The target is UPF0235 protein E6J13_16115, from bacteria.

Target sequence: MTAATTRLKVRVSPGSRRPGIAGRHGDAWKVRVAAPPEDGKANEAVLRLLAETLDVPRSSVTLVSGQTSRDKIVVLNGLEQAQTERLLASAGKEGER

Starting nanobody, numbered sequentially along its chain: QVQLQESGGGLVQPGGSLRLSCAASGRTSNTRHESWFRQAPGKEREFVATAMVRTGRTFYADSVQGRFTVSRDNAKNTVYLQMNSLKPEDTAVYYCAILRSLPSGELQFYWGQGTQVTVSS

Here is the predicted structure of the unmutated complex.
């Protein structure tokens, strides 16, 4: 049996007063974080927010592309793709309040 | 080592109800998600429901939202799927699965053997 892997496209809005999953834009998940964009702070905040939202360890969440871009690719080893996307969709409904 | 034992499947008429059980034994520490998947003949496995162990939050596929409920009995280390208002399209083998996190941060799924649910008039 092949280990499950989830790959997410993420579009980041740093410096937000309302951090959370903000729904989808195309094939990407919109993510708001309070952290500022400089010195990798927004990147770390995005990965922590995803880990908390999905209830997985931070170490299972890896930024693989977009270190300096608001358009990022994140990989979660061991998570099933469709399940993960359902969880994010539910979190996004709550985060739009 | 984790073992998952499903039960409660069977034949039921449309509109009926069934409750599936999934008893977990063995090494279940650091369980993060307790989930149900299903697979109909000739189709890919599809997500049904998840409970997040730490928060108790639950999530459902659109096709079952409002009809299915996942719950847990901590004392028995058992997860349930209550299925109401069953439809012929719910016919499938239902699998229980848990997601554990290892100390390395690696995630692993463990799968039950499946239980058949058949909804037929």
């Amino acid at each position: 049996m092949t280990a499950a892997t989830t790959r997410l496209k993420v579009r980041v809005s740093p410096g937000s007063r309302r951090p959370g999953i903000a729904g989808r834009h195309g094939d990407a998940w919109k993510v708001r974080v309070a952290a500022p964009p400089e010195d990798g702070k927004a990147n770390e905040a995005v990965l922590r927010l995803l880990a908390e939202t999905l209830d997985v360890p931070r170490s299972s969440v890896t930024l693989v592309s977009g270190q300096t871009s608001r358009d990022k690719i994140v990989v979660l080893n061991g998570l099933e793709q469709a399940q993960t996307e359902r969880l994010l969709a539910s979190a996004g409904k709550e985060g739009e309040r | 080592q984790v073992q998952l034992q499903e039960s409660g499947g069977g034949l039921v008429q449309p509109g009926g109800s069934l409750r599936l059980s999934c008893a977990a034994s063995g090494r279940t520490s650091n369980t993060r998600h307790e989930s149900w998947f299903r697979q109909a003949p000739g189709k890919e496995r599809e997500f049904v429901a998840t409970a997040m162990v730490r928060t108790g939050r639950t999530f459902y596929a659109d096709s079952v939202q409002g009809r299915f409920t996942v719950s847990r009995d901590n004392a028995k280390n058992t997860v349930y799927l209550q299925m109401n208002s069953l439809k012929p399209e719910d016919t499938a083998v239902y699998y229980c699965a848990i997601l554990r996190s290892l100390p390395s941060g690696e995630l692993q799924f463990y799968w039950g053997q499946g239980t058949q649910v058949t909804v037929s008039s």

Every structure here, and every gain, loss or tie, is a computed estimate rather than a measurement.

Problem: How does the starting binder fare with H33M/M52K, in CDR1 and CDR2?

Solution: It ranks far lower and is dropped. Binder H33 hydrogen-bonds to the target's L54 backbone and Q83, while binder M52 rests against target L54, D55 and L87. Removing those bonds and bringing a charge near two leucines could both be costly, but the variant has no reliable placement to inspect.

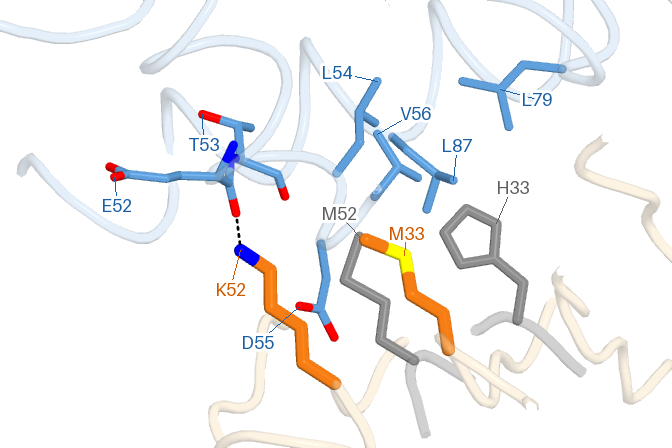
H33M/M52K near target L54, D55, L79 and L87, with old side chains gray, new ones orange and target residues blue. Dashes in these pictures mark polar contacts in a single prediction; the discussion ignores those that don't recur across predictions.

Problem: What follows from S101T/F109E, both in CDR3?

Solution: The pair ranks lower, so the start remains the working design. Threonine keeps serine's contact with target P57. Binder F109 lies against target E80, whereas glutamate only grazes target A4, G78 and E80. Trading a ring for an acid beside another acid is the likelier problem.

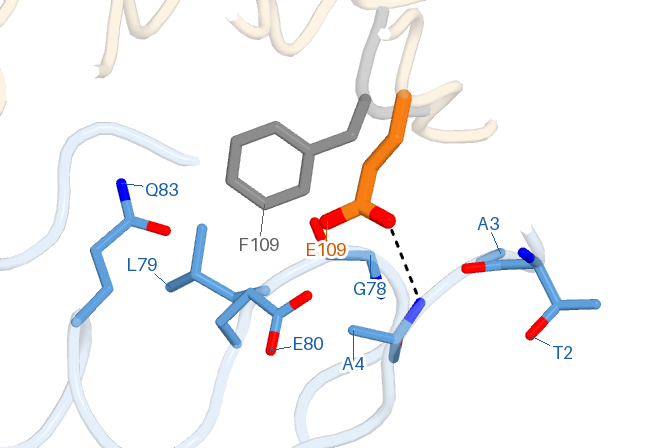
F109E with target A4, G78 and E80.

Problem: Suppose S101T comes with a different CDR3 change, as S101T/P103R. What happens?

Solution: The rank holds level, and neither change is kept. Binder T101 again meets target P57, and position 103 has no lasting contact as proline or arginine. Elsewhere, binder R45 gains a salt bridge to target E80 and binder L99 leaves target L79. Threonine seems tolerated, adding to the suspicion of F109E in the previous round.

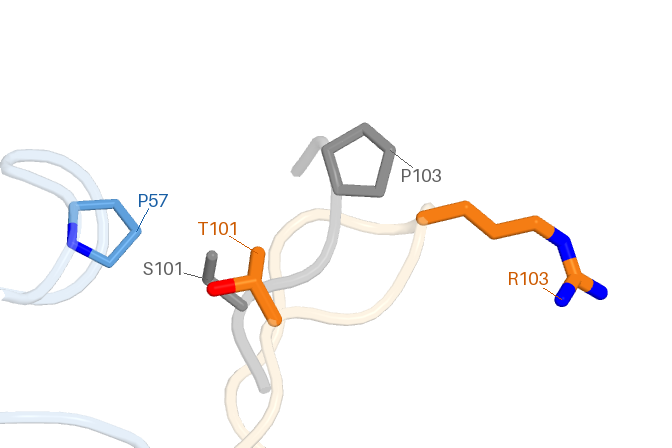
S101T/P103R with target P57.

Problem: Where does S35W/R57S, in CDR1 and CDR2, leave the design?

Solution: It ranks far lower and is discarded. Binder S35 hydrogen-bonds to target Q83, and binder R57 forms a salt bridge with target E94. Tryptophan may be too bulky for serine's place, and serine cannot replace arginine's charge. Without a trustworthy model of the complex, the two effects cannot be separated.

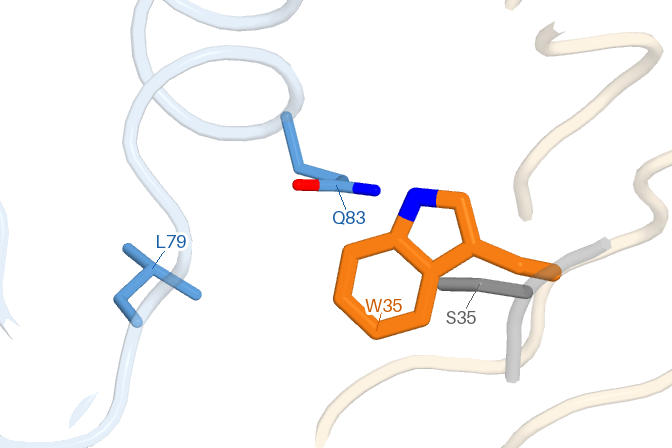
S35W with target L79 and Q83.

Problem: What is the effect of F59V/F109Y, in CDR2 and CDR3?

Solution: This pair ranks higher and becomes the working design. At binder position 59, contact shifts from target L87 and S90 to R86 and L87. Binder Y109 keeps the contact with target E80, adds L79, and hydrogen-bonds to the E80 backbone and Q83. A ring with a hydroxyl plausibly suits this partly polar patch, though valine may share the credit.

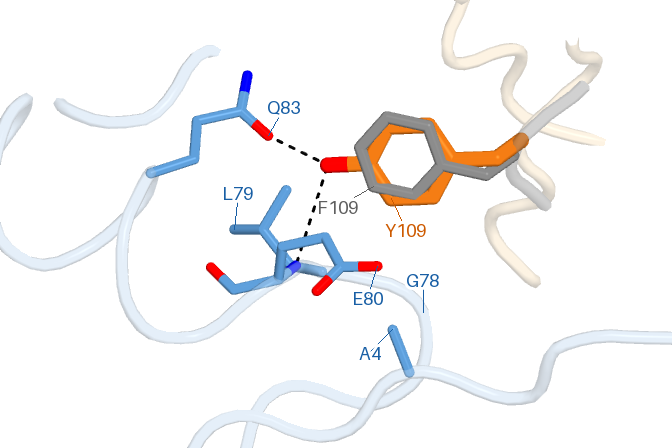
F109Y with target L79, E80 and Q83.

Problem: How does R32N/S101V, in CDR1 and CDR3, compare with that design?

Solution: It ranks higher, and both changes are carried forward. Binder position 32 gives up a salt bridge to target D55 and a contact with P57, and asparagine hydrogen-bonds to the D55 backbone instead. Binder V101 touches target P57 as serine did, but offers a nonpolar surface that should suit proline's ring. This round alone cannot divide the credit.

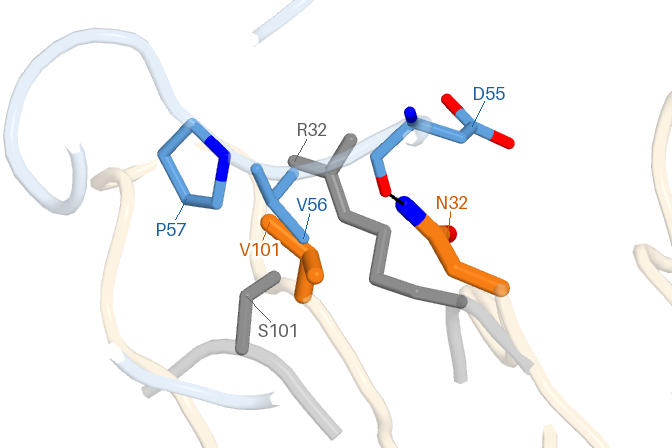
R32N/S101V with target D55, V56 and P57.

Problem: What does N30G/M52K, in CDR1 and CDR2, do to the ranking?

Solution: The variant ranks lower and is set aside. Binder position 30 makes no stable contact before or after. Lysine at 52 exchanges methionine's contacts with target L54, D55 and L87 for a hydrogen bond to the target's T53 backbone. Lost hydrophobic packing would also fit the first round, although M52K has a companion change both times.

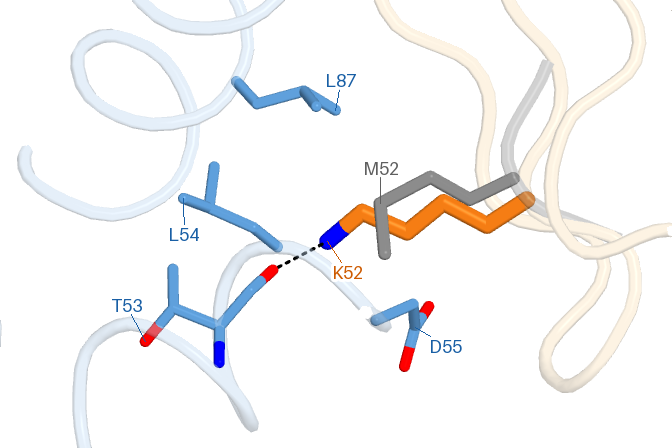
M52K with target T53, L54, D55 and L87.

Problem: How does the binder respond to N32K/T50S, in CDR1 and CDR2?

Solution: It ranks about the same, and the working design stays. Binder K32 only brushes target D55, losing asparagine's bond to that backbone. Binder S50 still touches target Q83 but without threonine's hydrogen bond. Neither bond appears essential here.

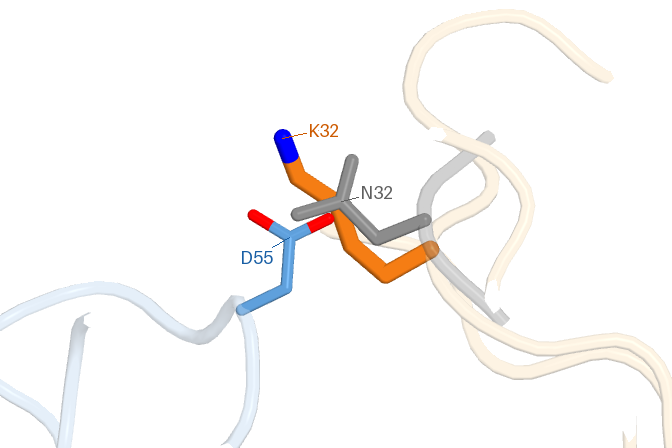
N32K with target D55.

Problem: What if N32R alone restores the original CDR1 residue?

Solution: The two designs rank level, so N32 is retained. Arginine keeps the hydrogen bond to the target's D55 backbone and adds a salt bridge to its side chain, with no evident benefit. Since undoing R32N costs nothing, the earlier gain from R32N/S101V probably comes from the valine.

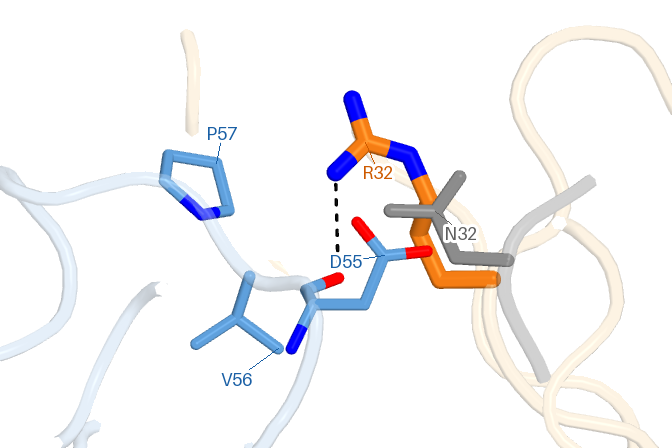
N32R with target D55, V56 and P57.

Problem: What comes of L107T/Y109L in CDR3?

Solution: The design ranks far lower, and both are rejected. Binder L107 touches target P57 and N77, and threonine keeps only N77. In the working design's current model, Y109 lies against target A3 and G78 and hydrogen-bonds to the G78 backbone. Leucine merely skims G78 and the target's N-terminus. Both smaller side chains cover less surface, so either may contribute.

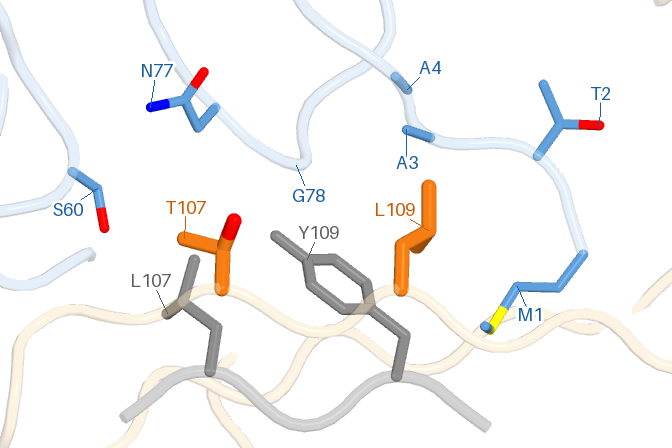
L107T/Y109L with target M1, T2, A4, N77 and G78.

Problem: How does T50I/Y109V, in CDR2 and CDR3, perform?

Solution: It ranks far lower and is not kept. Binder I50 touches target L87 but cannot make threonine's hydrogen bond to Q83. Binder V109 retains target A3 while losing both the contact and the bond with G78. Losing the ring is a plausible cause, as with the other substitutions at 109, but isoleucine's branched bulk may matter too.

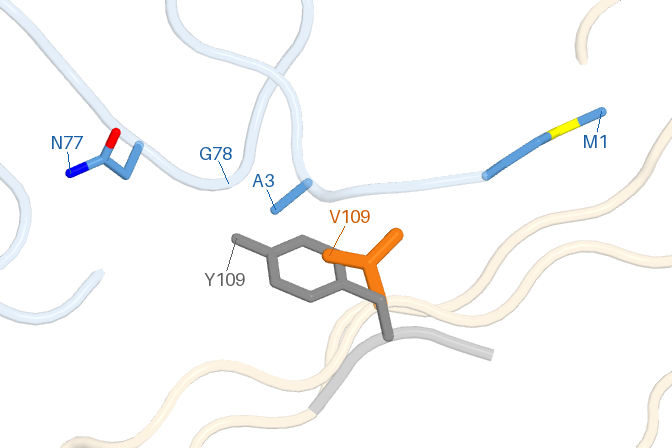
Y109V with target A3 and G78.

Problem: N32Q lengthens a CDR1 side chain by one methylene. What is the result?

Solution: The variant ranks far lower, leaving N32 in place. Glutamine abandons target D55 for P57, while binder L107 loses target P57 and N77. Yet lysine also gave up the D55 bond without a penalty, so the contacts do not readily explain a drop this large.

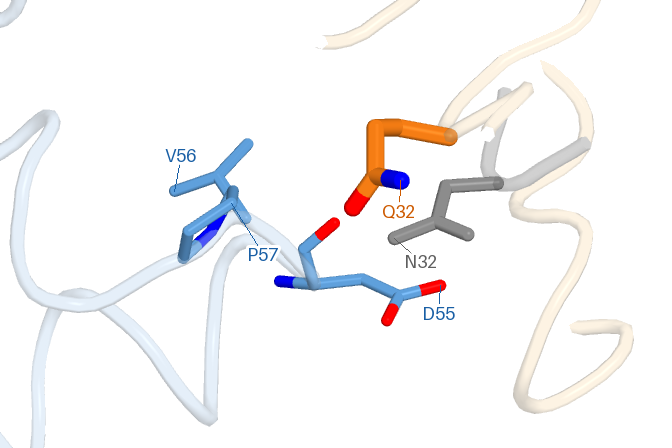
N32Q with target D55, V56 and P57.

Problem: How does H33Y, in CDR1, affect the design?

Solution: It ranks higher and joins the working design. Binder H33 hydrogen-bonds to the target's L54 backbone and touches L79. Tyrosine preserves both and adds contact with target L54, Q83 and L87. The larger ring seems to fill a leucine-lined hollow while its hydroxyl serves the backbone. As a lone change, it earns the credit.

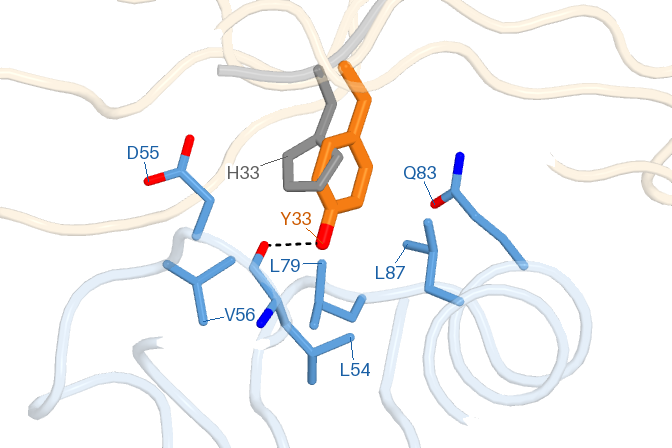
H33Y with target L54, L79, Q83 and L87.

Problem: What happens with Y33E at the same position?

Solution: The design ranks far lower, and tyrosine stays. The binder docks differently, with E33 touching target P57 and R58 and hydrogen-bonding to S59 and the backbone of R58 and S59. A carboxylate is probably unwelcome among the leucines that surrounded tyrosine, and the new polar contacts do not compensate.

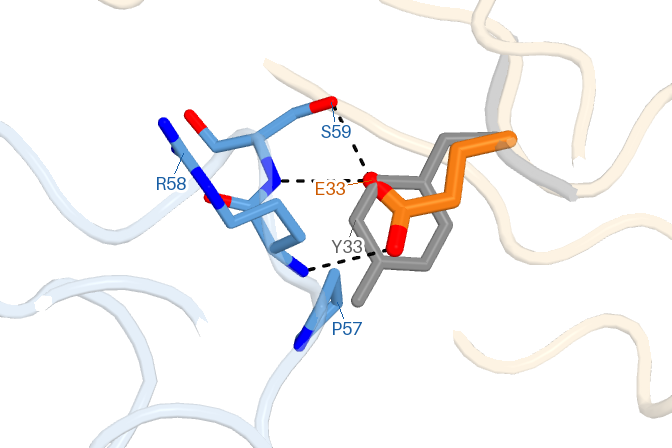
Y33E with target P57, R58 and S59, the old binder laid onto the new pose.

Problem: Where does L99I/G105K, in CDR3, place?

Solution: It ranks lower and is dropped. Binder position 99 stays at the fringe, grazing target G78 and Q83 rather than G78 and L79. Binder K105 rests on target P57, which glycine hardly reaches. Meanwhile, binder Y33 loses target L54 and Q83, and binder L107 loses L79, suggesting that the pair disturbs more useful packing than it adds.

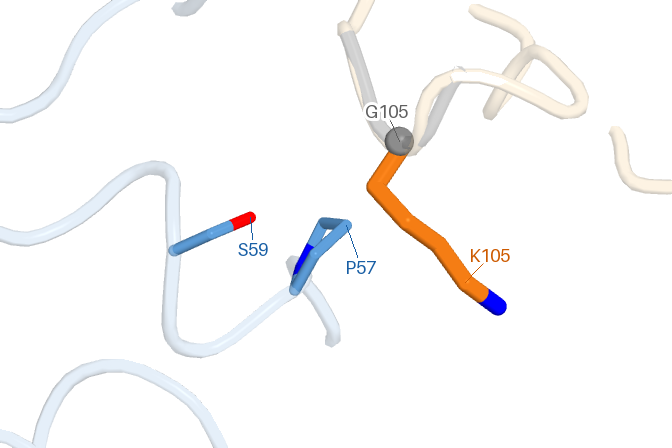
G105K with target P57 and S59.

Problem: What is the effect of Y33T in CDR1?

Solution: Threonine ranks lower, so the working design is unchanged. It hydrogen-bonds to target Q83 but gives up tyrosine's bond to the L54 backbone and its packing against target L54, L79, Q83 and L87. A small neutral residue appears less disruptive than glutamate, yet too short to fill the hollow.

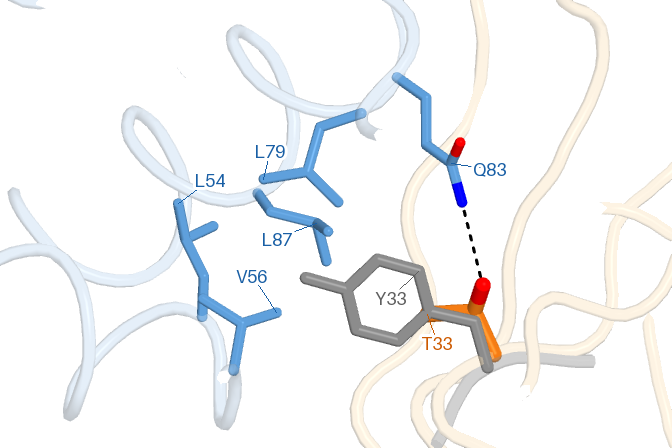
Y33T with target L54, L79, Q83 and L87.

Problem: How does S35Q/T50M, in CDR1 and CDR2, fare?

Solution: The pair ranks far lower and is discarded. Binder S35 and T50 both hydrogen-bond to target Q83 through short side chains. Longer ones may crowd that residue, which would fit the rounds containing S35W and T50I. This remains an inference, since the variant cannot be placed dependably on the target.

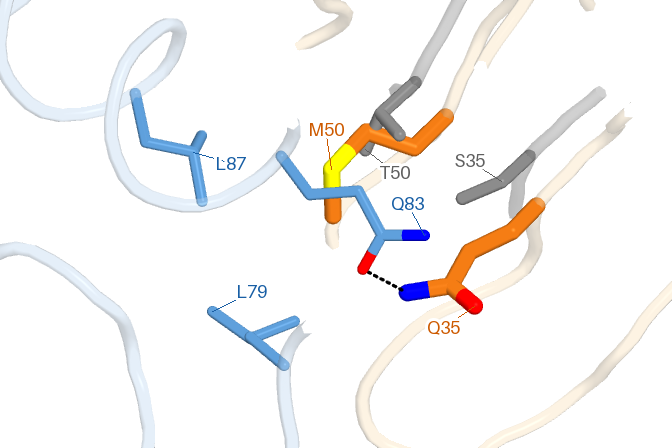
S35Q/T50M with target L79, Q83 and L87.

Problem: What follows from Y33E/Y109K, in CDR1 and CDR3?

Solution: It ranks far lower, and both tyrosines remain. The binder again shifts, with E33 against target P57, R58 and S59. Binder K109 ends up near the like charge of target R58, replacing tyrosine's contacts with target A4, L79, E80 and Q83. Y33E alone already causes a large drop, so lysine's share is uncertain.

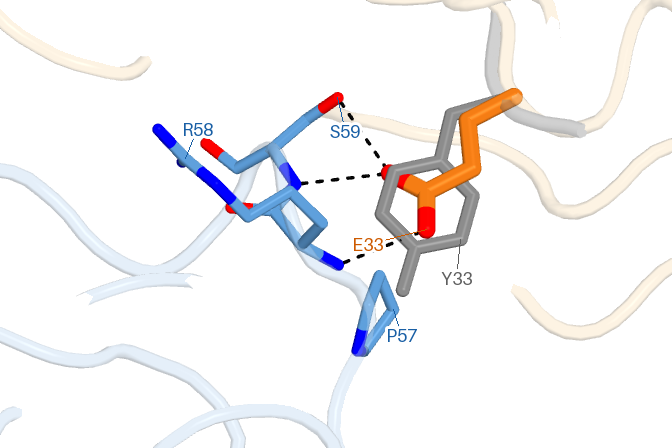
Y33E with target P57, R58 and S59, the old binder laid onto the new pose.

Problem: How does R54A/Y109F, in CDR2 and CDR3, compare?

Solution: This variant ranks lower and is not adopted. Alanine loses binder R54's salt bridge and scarcely reaches target D55. Binder F109 settles against target A3 and G78, without tyrosine's hydrogen bonds to the target's E80 backbone and Q83. The result fits a useful hydroxyl at 109, though the missing salt bridge could also account for it.

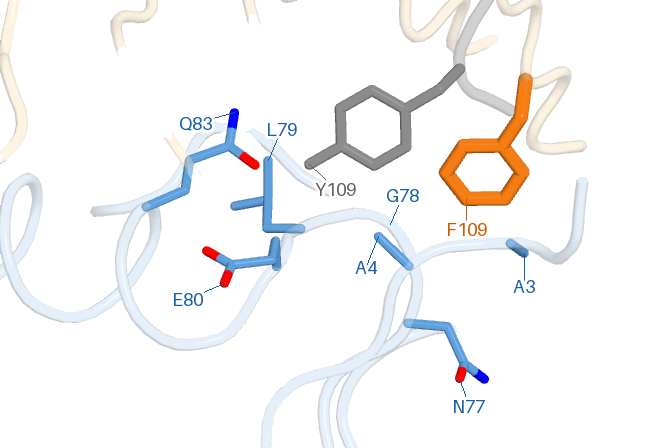
Y109F with target A3, G78, E80 and Q83.

The best design overall carries R32N/H33Y/F59V/S101V/F109Y. It ranks far higher than the start, and its interface is predicted with confidence.

Final sequence: QVQLQESGGGLVQPGGSLRLSCAASGRTSNTNYESWFRQAPGKEREFVATAMVRTGRTVYADSVQGRFTVSRDNAKNTVYLQMNSLKPEDTAVYYCAILRVLPSGELQYYWGQGTQVTVSS

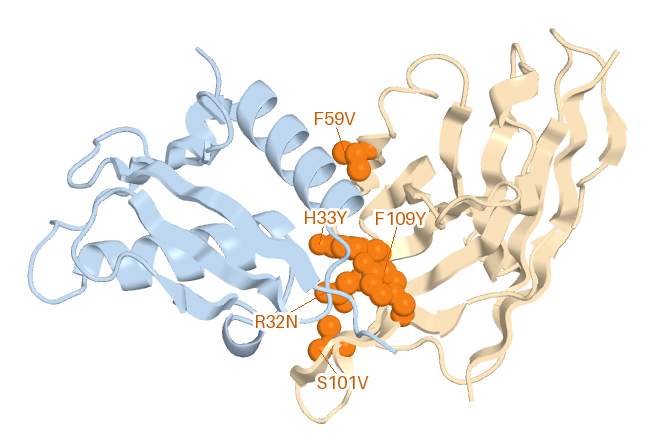
The final complex, with the target pale blue, the binder pale orange and the side chains that differ from the start as orange spheres.

Against this target, the predictions favor a tyrosine at binder position 33, filling the space among target L54, L79, Q83 and L87 while hydrogen-bonding to the L54 backbone. They also favor tyrosine at 109, near target G78 to Q83, although its exact contacts vary between models and it is never changed alone. Small hydroxyl-bearing residues at binder 35 and 50 appear to suit target Q83.

Nonpolar side chains complete the modelled core: binder M52 against target L54 and L87, V59 against target R86 and L87, and V101 and L107 around target P57. Binder framework residues F37 and F47 cover the target's E80 to R86 stretch. Around the edge, binder R54, R57 and D62 pair with target D55, E94 and R86, respectively, though none of these salt bridges is tested alone.

The predictions argue against an acidic or small residue at binder 33 and against glutamine at 32, where asparagine and arginine do equally well. More tentatively, because the evidence comes from paired changes, they disfavor lysine at 52, added bulk at 35 or 50, threonine at 107 and any loss of the aromatic ring at 109.